Biochemist: The target is a bacterial DUF374 domain-containing protein: MKELRRKMLARLSPQIAWLIYGLLSLFRMTMRIRMIGGEIMPGLVARGEGFIGTFWHARLLMIPFIYPGTRMNVLIGTHRDGQLIADVMKCFGFGLVRGSSSKGGVGALREMGRLLAKGNDVAITPDGPRGPAEVAKMGVAQVARVTGRPVVPIAFSSSRCWRGTSWDRMVIPKPFSQGVFVIGDPVYYSEGEELETFRLRIETALRETTATADRAADSRQ

The starting design is a 63-residue minibinder: QSKEPFKPTDEELRRFNRALRDVDDDDPEAMRILDELFEMFFDQDPDAPAKLEEIEALLESRR

Predicted structure:
Amino acid sequence: MKELRRKMLARLSPQIAWLIYGLLSLFRMTMRIRMIGGEIMPGLVARGEGFIGTFWHARLLMIPFIYPGTRMNVLIGTHRDGQLIADVMKCFGFGLVRGSSSKGGVGALREMGRLLAKGNDVAITPDGPRGPAEVAKMGVAQVARVTGRPVVPIAFSSSRCWRGTSWDRMVIPKPFSQGVFVIGDPVYYSEGEELETFRLRIETALRETTATADRAADSRQ
Amino acid sequence: QSKEPFKPTDEELRRFNRALRDVDDDDPEAMRILDELFEMFFDQDPDAPAKLEEIEALLESRR
């Protein structure tokens, strides 16, 4: 029973992804959305040099809606659950970077670096896939350093939301709520900077961006 | 004997970025060297500059 149901769900993943995309789109349409820093991503996209969109794993659900370009690529794990997420991202028109396939995940970071070097944009959740929540791993700092491309901190918050039960306590906005997207100032690697210092600057920027989104979502009347 | 951890200059980062862009996906030797270079940059390996020269020489030979 479980094996047959699993095989059927795998076959229907594209159709299920379209249904999820449709549901997310309906939620989006019922929400009042506010953007803080909304000019930042269009400016970077217009330059065509590539940027690294970053956000906490808990905040990822609504973020695909705000990308204004055509060159976004997202990191997707290789296990079964990653295929459904991959199919949903395809509904947004995003490219995919395969999950870690060799040598502790360096292959996926290399592929993101190659995409950035060619002028594409990438997205990463620096605390994922397994957390701990709101701790940025070194991979994002390494990719930004070697490519010279900015890390753009992004957050979403909602005036009313459900929270998931997993390690990240995912924010799921309720229909008809207020949504706030915050895009923070791009973070660039500085020549000679210690890599851990740079990682901490990224982590701090993400935490501050997220706090700003939460305050803005709470204070709107 | 012991070397200090590698800290790349802006020029070395630009050279590495060009190598990232220019290596052909269908060239397994170049891809292997690029993977090694990426790991060395990641690990701050003091021999990373030599590996960077190696990939650049290989790319030149492929022209």

Structural biologist: All structures and the effects of every edit are computed predictions, not measurements.

Biochemist: How does Lys7Arg in the binder look for binding?

Structural biologist: Unremarkable, with predicted binding about unchanged. This loop lysine forms a salt bridge with target Glu194. Arginine keeps the positive charge and the bridge, and adds a hydrogen bond to the backbone of target Gly192. The extra bond brings no evident benefit, so the starting design remains the baseline.

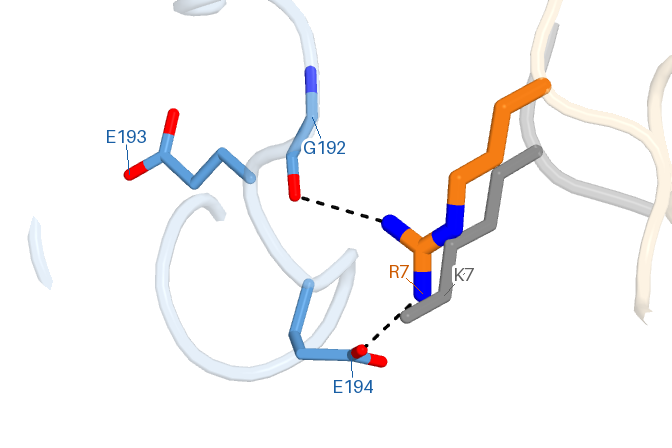
Lys7Arg beside target Gly192, Glu193 and Glu194, with the old side chain gray, the new one orange and target residues blue. In every panel, a dashed line is a polar contact in that particular model; the text counts only contacts that most of the models share.

Biochemist: With Asp10Glu, is binding tightened or loosened?

Structural biologist: Seemingly neither, in the prediction. Binder Asp10, in the first helix, rests against target Glu191, putting negative charges close together. Glutamate loses the packing but leaves a like charge nearby, so any repulsion probably persists. The baseline stays.

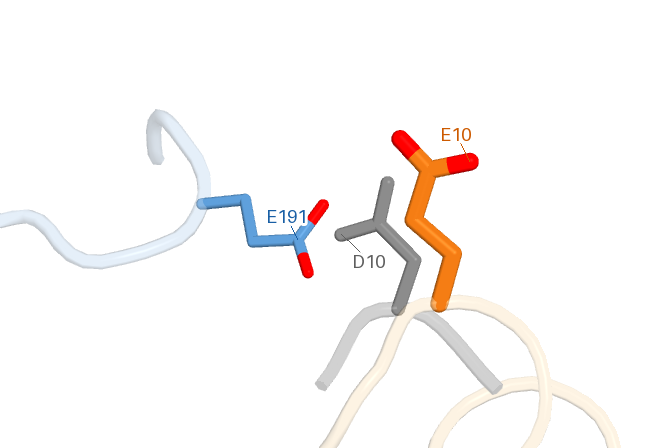
Asp10Glu with target Glu191.

Biochemist: Suppose Leu20Tyr were present. Would this become a poorer binder?

Structural biologist: Yes, it is predicted to be poorer. Leu20, in the binder's first helix, lies against target Arg114 and hydrogen-bonds to it through its own backbone. Tyrosine may fit less well than the smaller, nonpolar leucine, but this candidate cannot be placed reliably on the target, so its contacts are unknown.

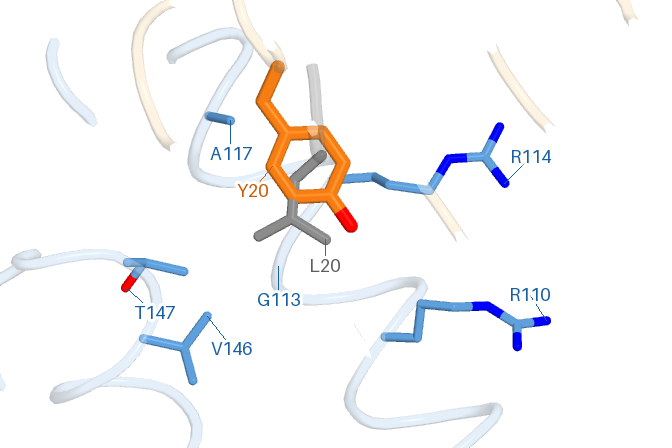
Leu20Tyr with target Arg110, Gly113, Arg114, Ala117, Val146 and Thr147.

Biochemist: If the binder carried Thr9Ser, would it hold the target more firmly?

Structural biologist: No, it is expected to hold about as firmly as before. This loop threonine has no consistent target contact, and serine only grazes target Glu191. Some contacts shift elsewhere, but threonine's methyl group seems to matter little. The edit is not kept.

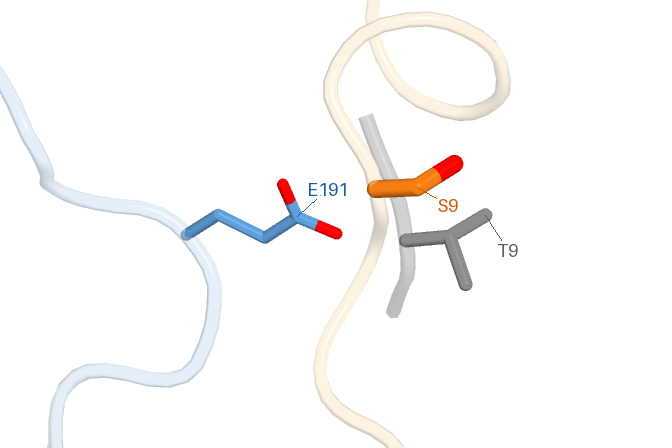
Thr9Ser with target Glu191.

Biochemist: Does Leu13Ala weaken or strengthen the association?

Structural biologist: It weakens the predicted association. Leu13, on the binder's first helix, nestles against target Arg145 and Val146. No dependable bound arrangement emerges with alanine, whose single methyl group is plausibly too short to cover that surface. Leucine stays.

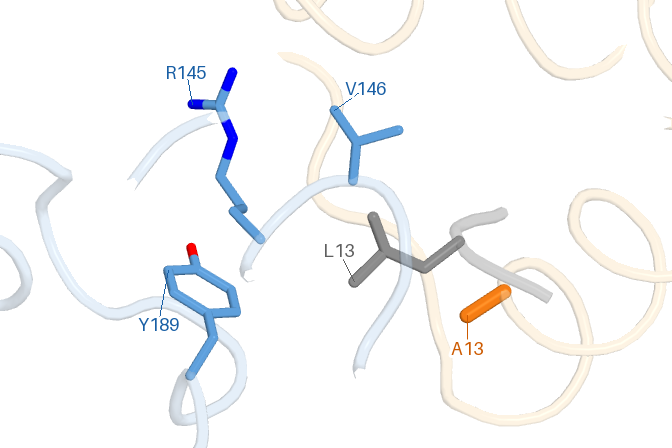
Leu13Ala with target Arg145, Val146 and Tyr189.

Biochemist: Compare the Met31Arg candidate with the baseline: which binds more tightly?

Structural biologist: Neither; they look equivalent as modelled. Met31, in the binder's second helix, only brushes target Arg110, Glu111 and Arg114, and arginine finds no lasting partner. Such light contacts appear dispensable, and the baseline is unchanged.

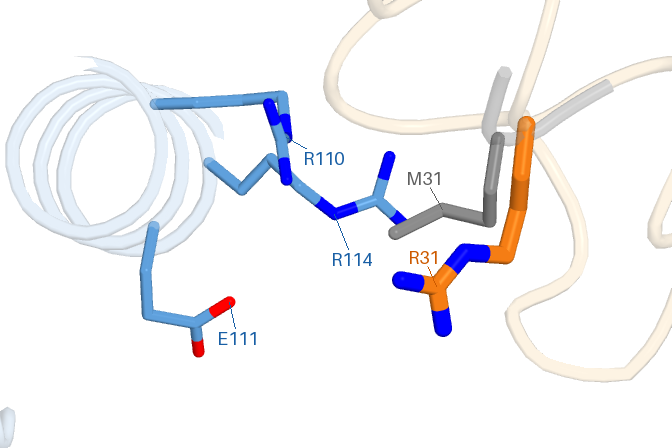
Met31Arg with target Arg110, Glu111 and Arg114.

Biochemist: How does Leu20Arg look for binding?

Structural biologist: Very poor; predicted binding deteriorates sharply. The binder's leucine sits against target Arg114, so the edit would bring a positive charge toward another while removing a hydrophobic side chain. That is an inference, since the candidate's placement is uncertain, but both tyrosine and arginine suggest that a compact, nonpolar residue suits this spot.

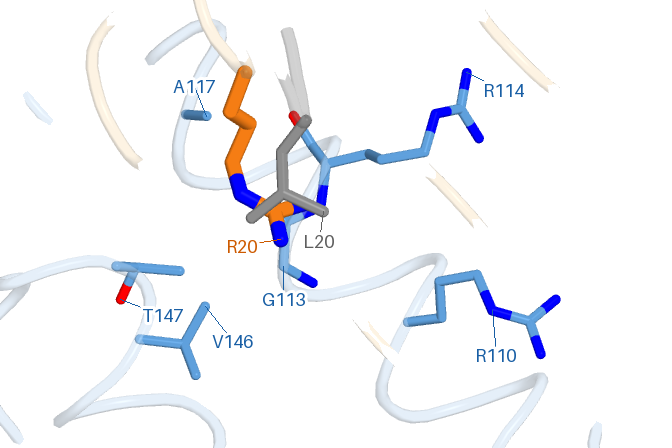
Leu20Arg with target Arg110, Gly113, Arg114, Ala117, Val146 and Thr147.

Biochemist: With Phe38Asp, is binding tightened or loosened?

Structural biologist: Greatly loosened, by the look of the prediction. Phe38 extends from the binder's second helix onto target Val106, Leu109 and Arg110. The aspartate candidate has no trustworthy docked position. A short, charged side chain would probably leave this largely hydrophobic patch uncovered and be costly to bury, so phenylalanine stays.

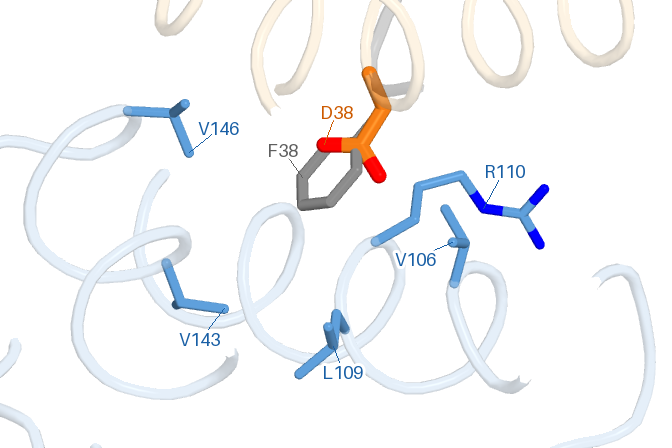
Phe38Asp, laid onto the earlier design's pose, with target Val106, Leu109, Arg110, Val143 and Val146.

Biochemist: Suppose Asp35Phe were present. Would the binder be poorer for it?

Structural biologist: Yes, far poorer, according to the prediction. Asp35, on the binder's second helix, makes a salt bridge with target Arg110. Where the phenylalanine candidate sits is unclear, but an uncharged ring cannot supply that pairing, and its bulk may add to the cost. The baseline keeps aspartate.

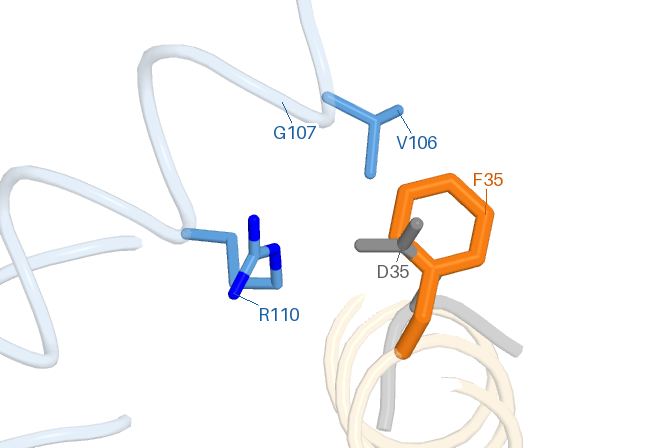
Asp35Phe with target Val106, Gly107 and Arg110.

Biochemist: Given Phe41Met, would the binder hold on more firmly?

Structural biologist: Yes, more firmly, as modelled. Either residue at this second-helix position hydrogen-bonds through its backbone to target Arg145, so that contact doesn't explain the gain. Elsewhere, binder Asn17 gains a hydrogen bond to the backbone of target Val146 and packing against Thr147, while binder Leu20 meets target Ala117. Binder Leu13 and Leu34 lose contact with target Arg145 and Arg110, respectively. Flexible methionine may let the helices settle differently. This candidate becomes the baseline.

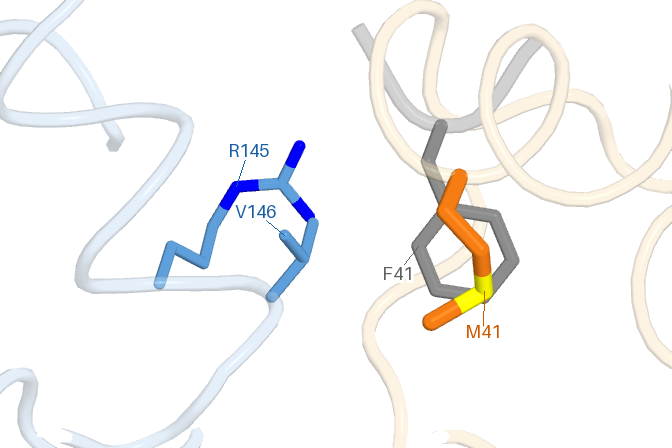
Phe41Met with target Arg145 and Val146.

Biochemist: Does Glu39Asp weaken or strengthen the association?

Structural biologist: It is predicted to strengthen it. Glu39, in the binder's second helix, leans on the hydrophobic target Val106, whereas the shorter aspartate forms a salt bridge with target Arg110, probably a better use of its charge. Binder Asp35 also gains a bridge to target Arg114, and binder Phe38 reaches target Gly113. In exchange, target Arg114 gives up its hydrogen bonds to the backbone of binder Leu20 and Val23 and its bridge to binder Asp25. The edit is carried forward.

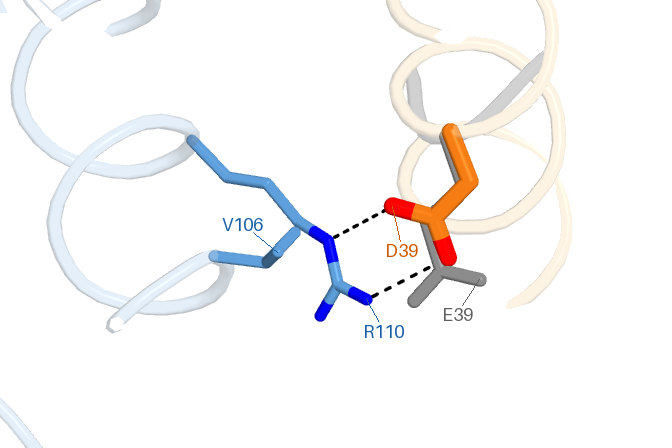
Glu39Asp with target Val106 and Arg110.

Biochemist: Between the Asp10Pro candidate and this baseline, which binds more tightly?

Structural biologist: The Asp10Pro candidate, in the prediction. The binder's aspartate holds a negative charge near target Glu191, while proline rests against that residue with no charge at all. Relief of repulsion would fit with glutamate making no difference here. Proline's rigid ring may also suit the beginning of a helix. It joins the baseline.

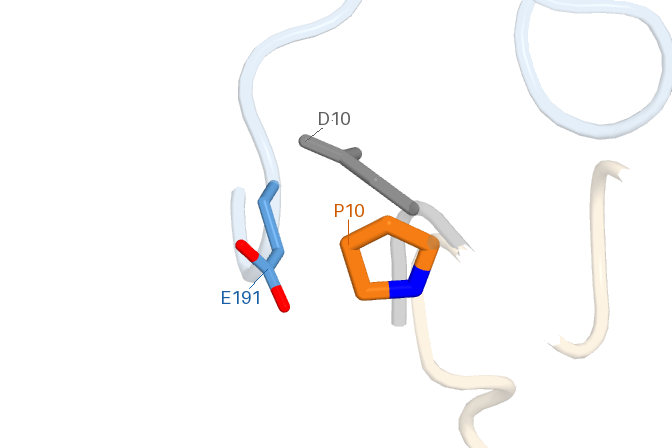
Asp10Pro with target Glu191.

Biochemist: How does Phe42Ile look for binding?

Structural biologist: Promising: predicted binding improves. Phe42, on the binder's second helix, contacts target Leu109, Gln142, Val143 and Val146, and its backbone hydrogen-bonds to target Gln142 and Arg145. Isoleucine retains only the packing against Gln142 and Val146 and the bond to Arg145. The contacts alone don't account for the gain, though a smaller hydrophobic side chain may fit more comfortably. The baseline takes this edit too.

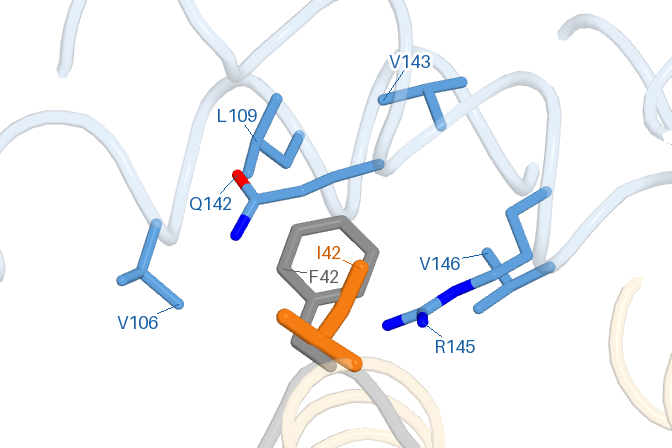
Phe42Ile with target Val106, Leu109, Gln142, Val143, Arg145 and Val146.

Biochemist: With Phe16Ile, is binding tightened or loosened?

Structural biologist: Loosened a great deal, going by the prediction. Phe16, in the binder's first helix, packs against target Val146, which isoleucine scarcely reaches. Binder Asn17 loses its hydrogen bond to that valine's backbone, binder Arg21 its packing against target Lys118, and binder Asp39 its bridge to target Arg110. New contacts elsewhere apparently don't compensate. The ring's reach seems important, and phenylalanine stays.

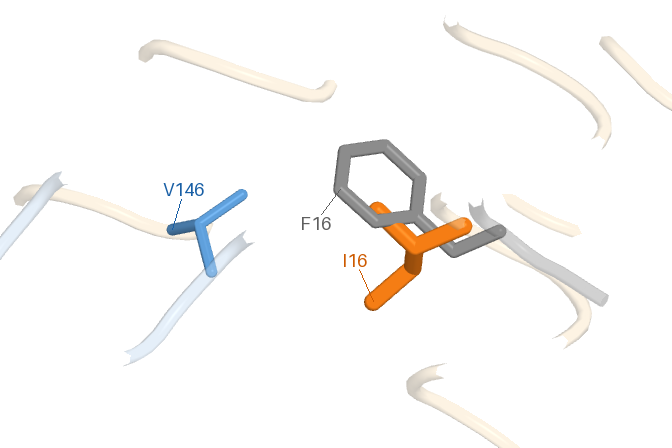
Phe16Ile with target Val146.

Biochemist: Suppose Arg21Leu were present. Would this become a poorer binder?

Structural biologist: Yes, a poorer one is expected. Arg21, on the binder's first helix, lies across target Ala117 and Lys118, and leucine keeps only the lysine contact. Arginine's length may be what counts, since the candidate slips even though binder Met41 and Gln44 gain hydrogen bonds to target Arg145. The edit is dropped.

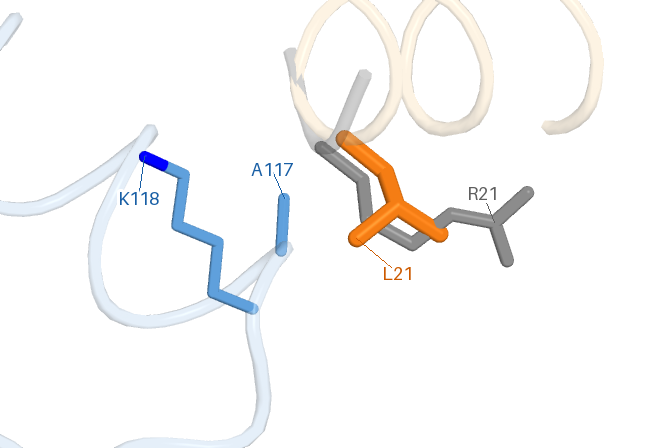
Arg21Leu with target Ala117 and Lys118.

Biochemist: If the binder carried Asp25Ser, would its hold be firmer?

Structural biologist: No, its computed hold is about the same. In the baseline, this loop aspartate forms a salt bridge with target Lys118. Serine makes no persistent target contact, while binder Leu20 picks up packing against target Gly113. The bridge seems to contribute little, as is common for charge pairs exposed to water. The baseline stands.

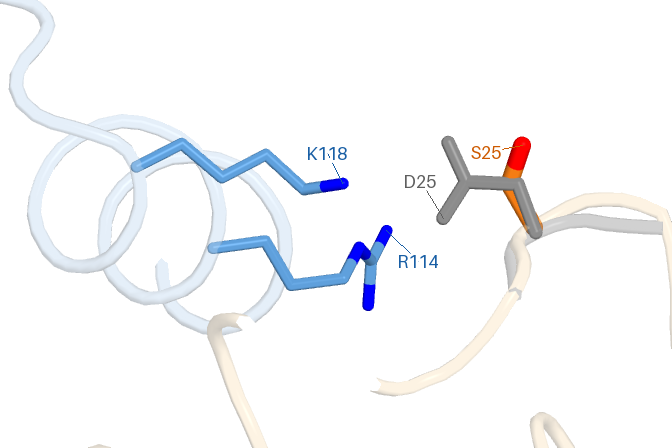
Asp25Ser with target Arg114 and Lys118.

Biochemist: Does Phe16Ser weaken or strengthen the association?

Structural biologist: It weakens it severely, as modelled. Small, polar serine hardly meets target Val146, where the phenylalanine packs. As with isoleucine, binder Asn17 loses its hydrogen bond to that valine's backbone, and binder Lys7 gains contact with target Gly192. Both candidates point to a need for a large ring here, beyond hydrophobicity alone. Phenylalanine is retained.

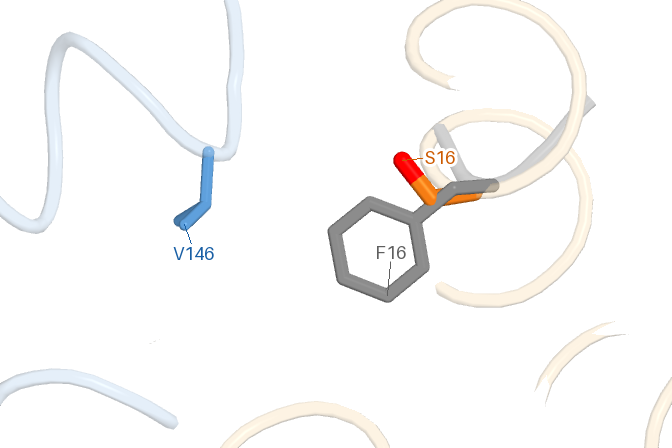
Phe16Ser with target Val146.

Biochemist: Compare the Asp25Tyr candidate with the baseline: which binds more tightly?

Structural biologist: The baseline is predicted to. Tyrosine trades the salt bridge with target Lys118 for packing against target Arg114 and Lys118. The backbone of binder Arg21 gains a hydrogen bond to that lysine, but binder Leu34 loses contact with target Arg114. Since serine gives up the bridge without evident cost, tyrosine's bulk is the likelier problem, perhaps disturbing the neighbouring packing.

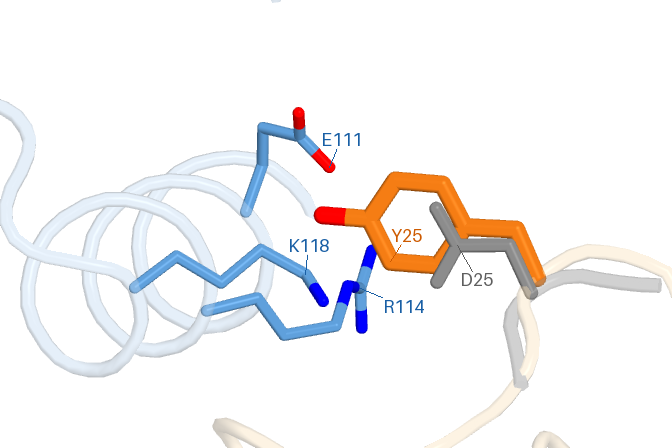
Asp25Tyr with target Glu111, Arg114 and Lys118.

Biochemist: Which design ranks best overall?

Structural biologist: The one combining Asp10Pro, Glu39Asp, Phe41Met and Phe42Ile. It has a confidently modelled interface and is predicted to bind far better than the start: QSKEPFKPTPEELRRFNRALRDVDDDDPEAMRILDELFDMMIDQDPDAPAKLEEIEALLESRR

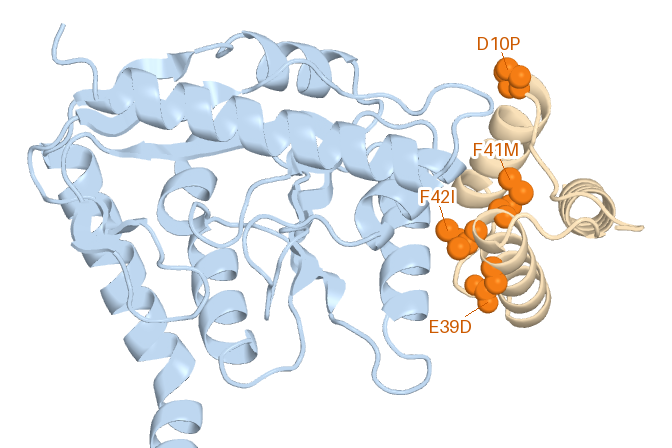
The whole final complex, with the target pale blue, the binder pale orange and side chains that differ from the start as orange spheres.

Biochemist: What does this target want from a binder?

Structural biologist: The predictions favor hydrophobic cover around target Val146, supplied by binder Leu13, Phe16, Phe38, Met41 and Ile42, with Phe38 also spanning target Leu109, Arg110 and Gly113. Size preferences are local. Binder position 16 seems to need its aromatic ring, whereas 41 and 42 do better with methionine and isoleucine. Binder Leu20 and the long Arg21 cover target Ala117, and binder Asn17 hydrogen-bonds to the target backbone at Val146 and Thr147.

They also favor short acidic side chains at binder positions 35 and 39, facing the target's Arg110 and Arg114 patch, and uncharged proline at 10, beside target Glu191. Either lysine or arginine at binder position 7 pairs with target Glu194, and positions 9 and 31 tolerate the edits tried.

The binder changes they disfavor are shrinking Leu13 or Phe16, putting tyrosine or especially arginine at 20, shortening Arg21 to leucine, adding a bulky ring at 25 or 35, and replacing the hydrophobic Phe38 with an acid.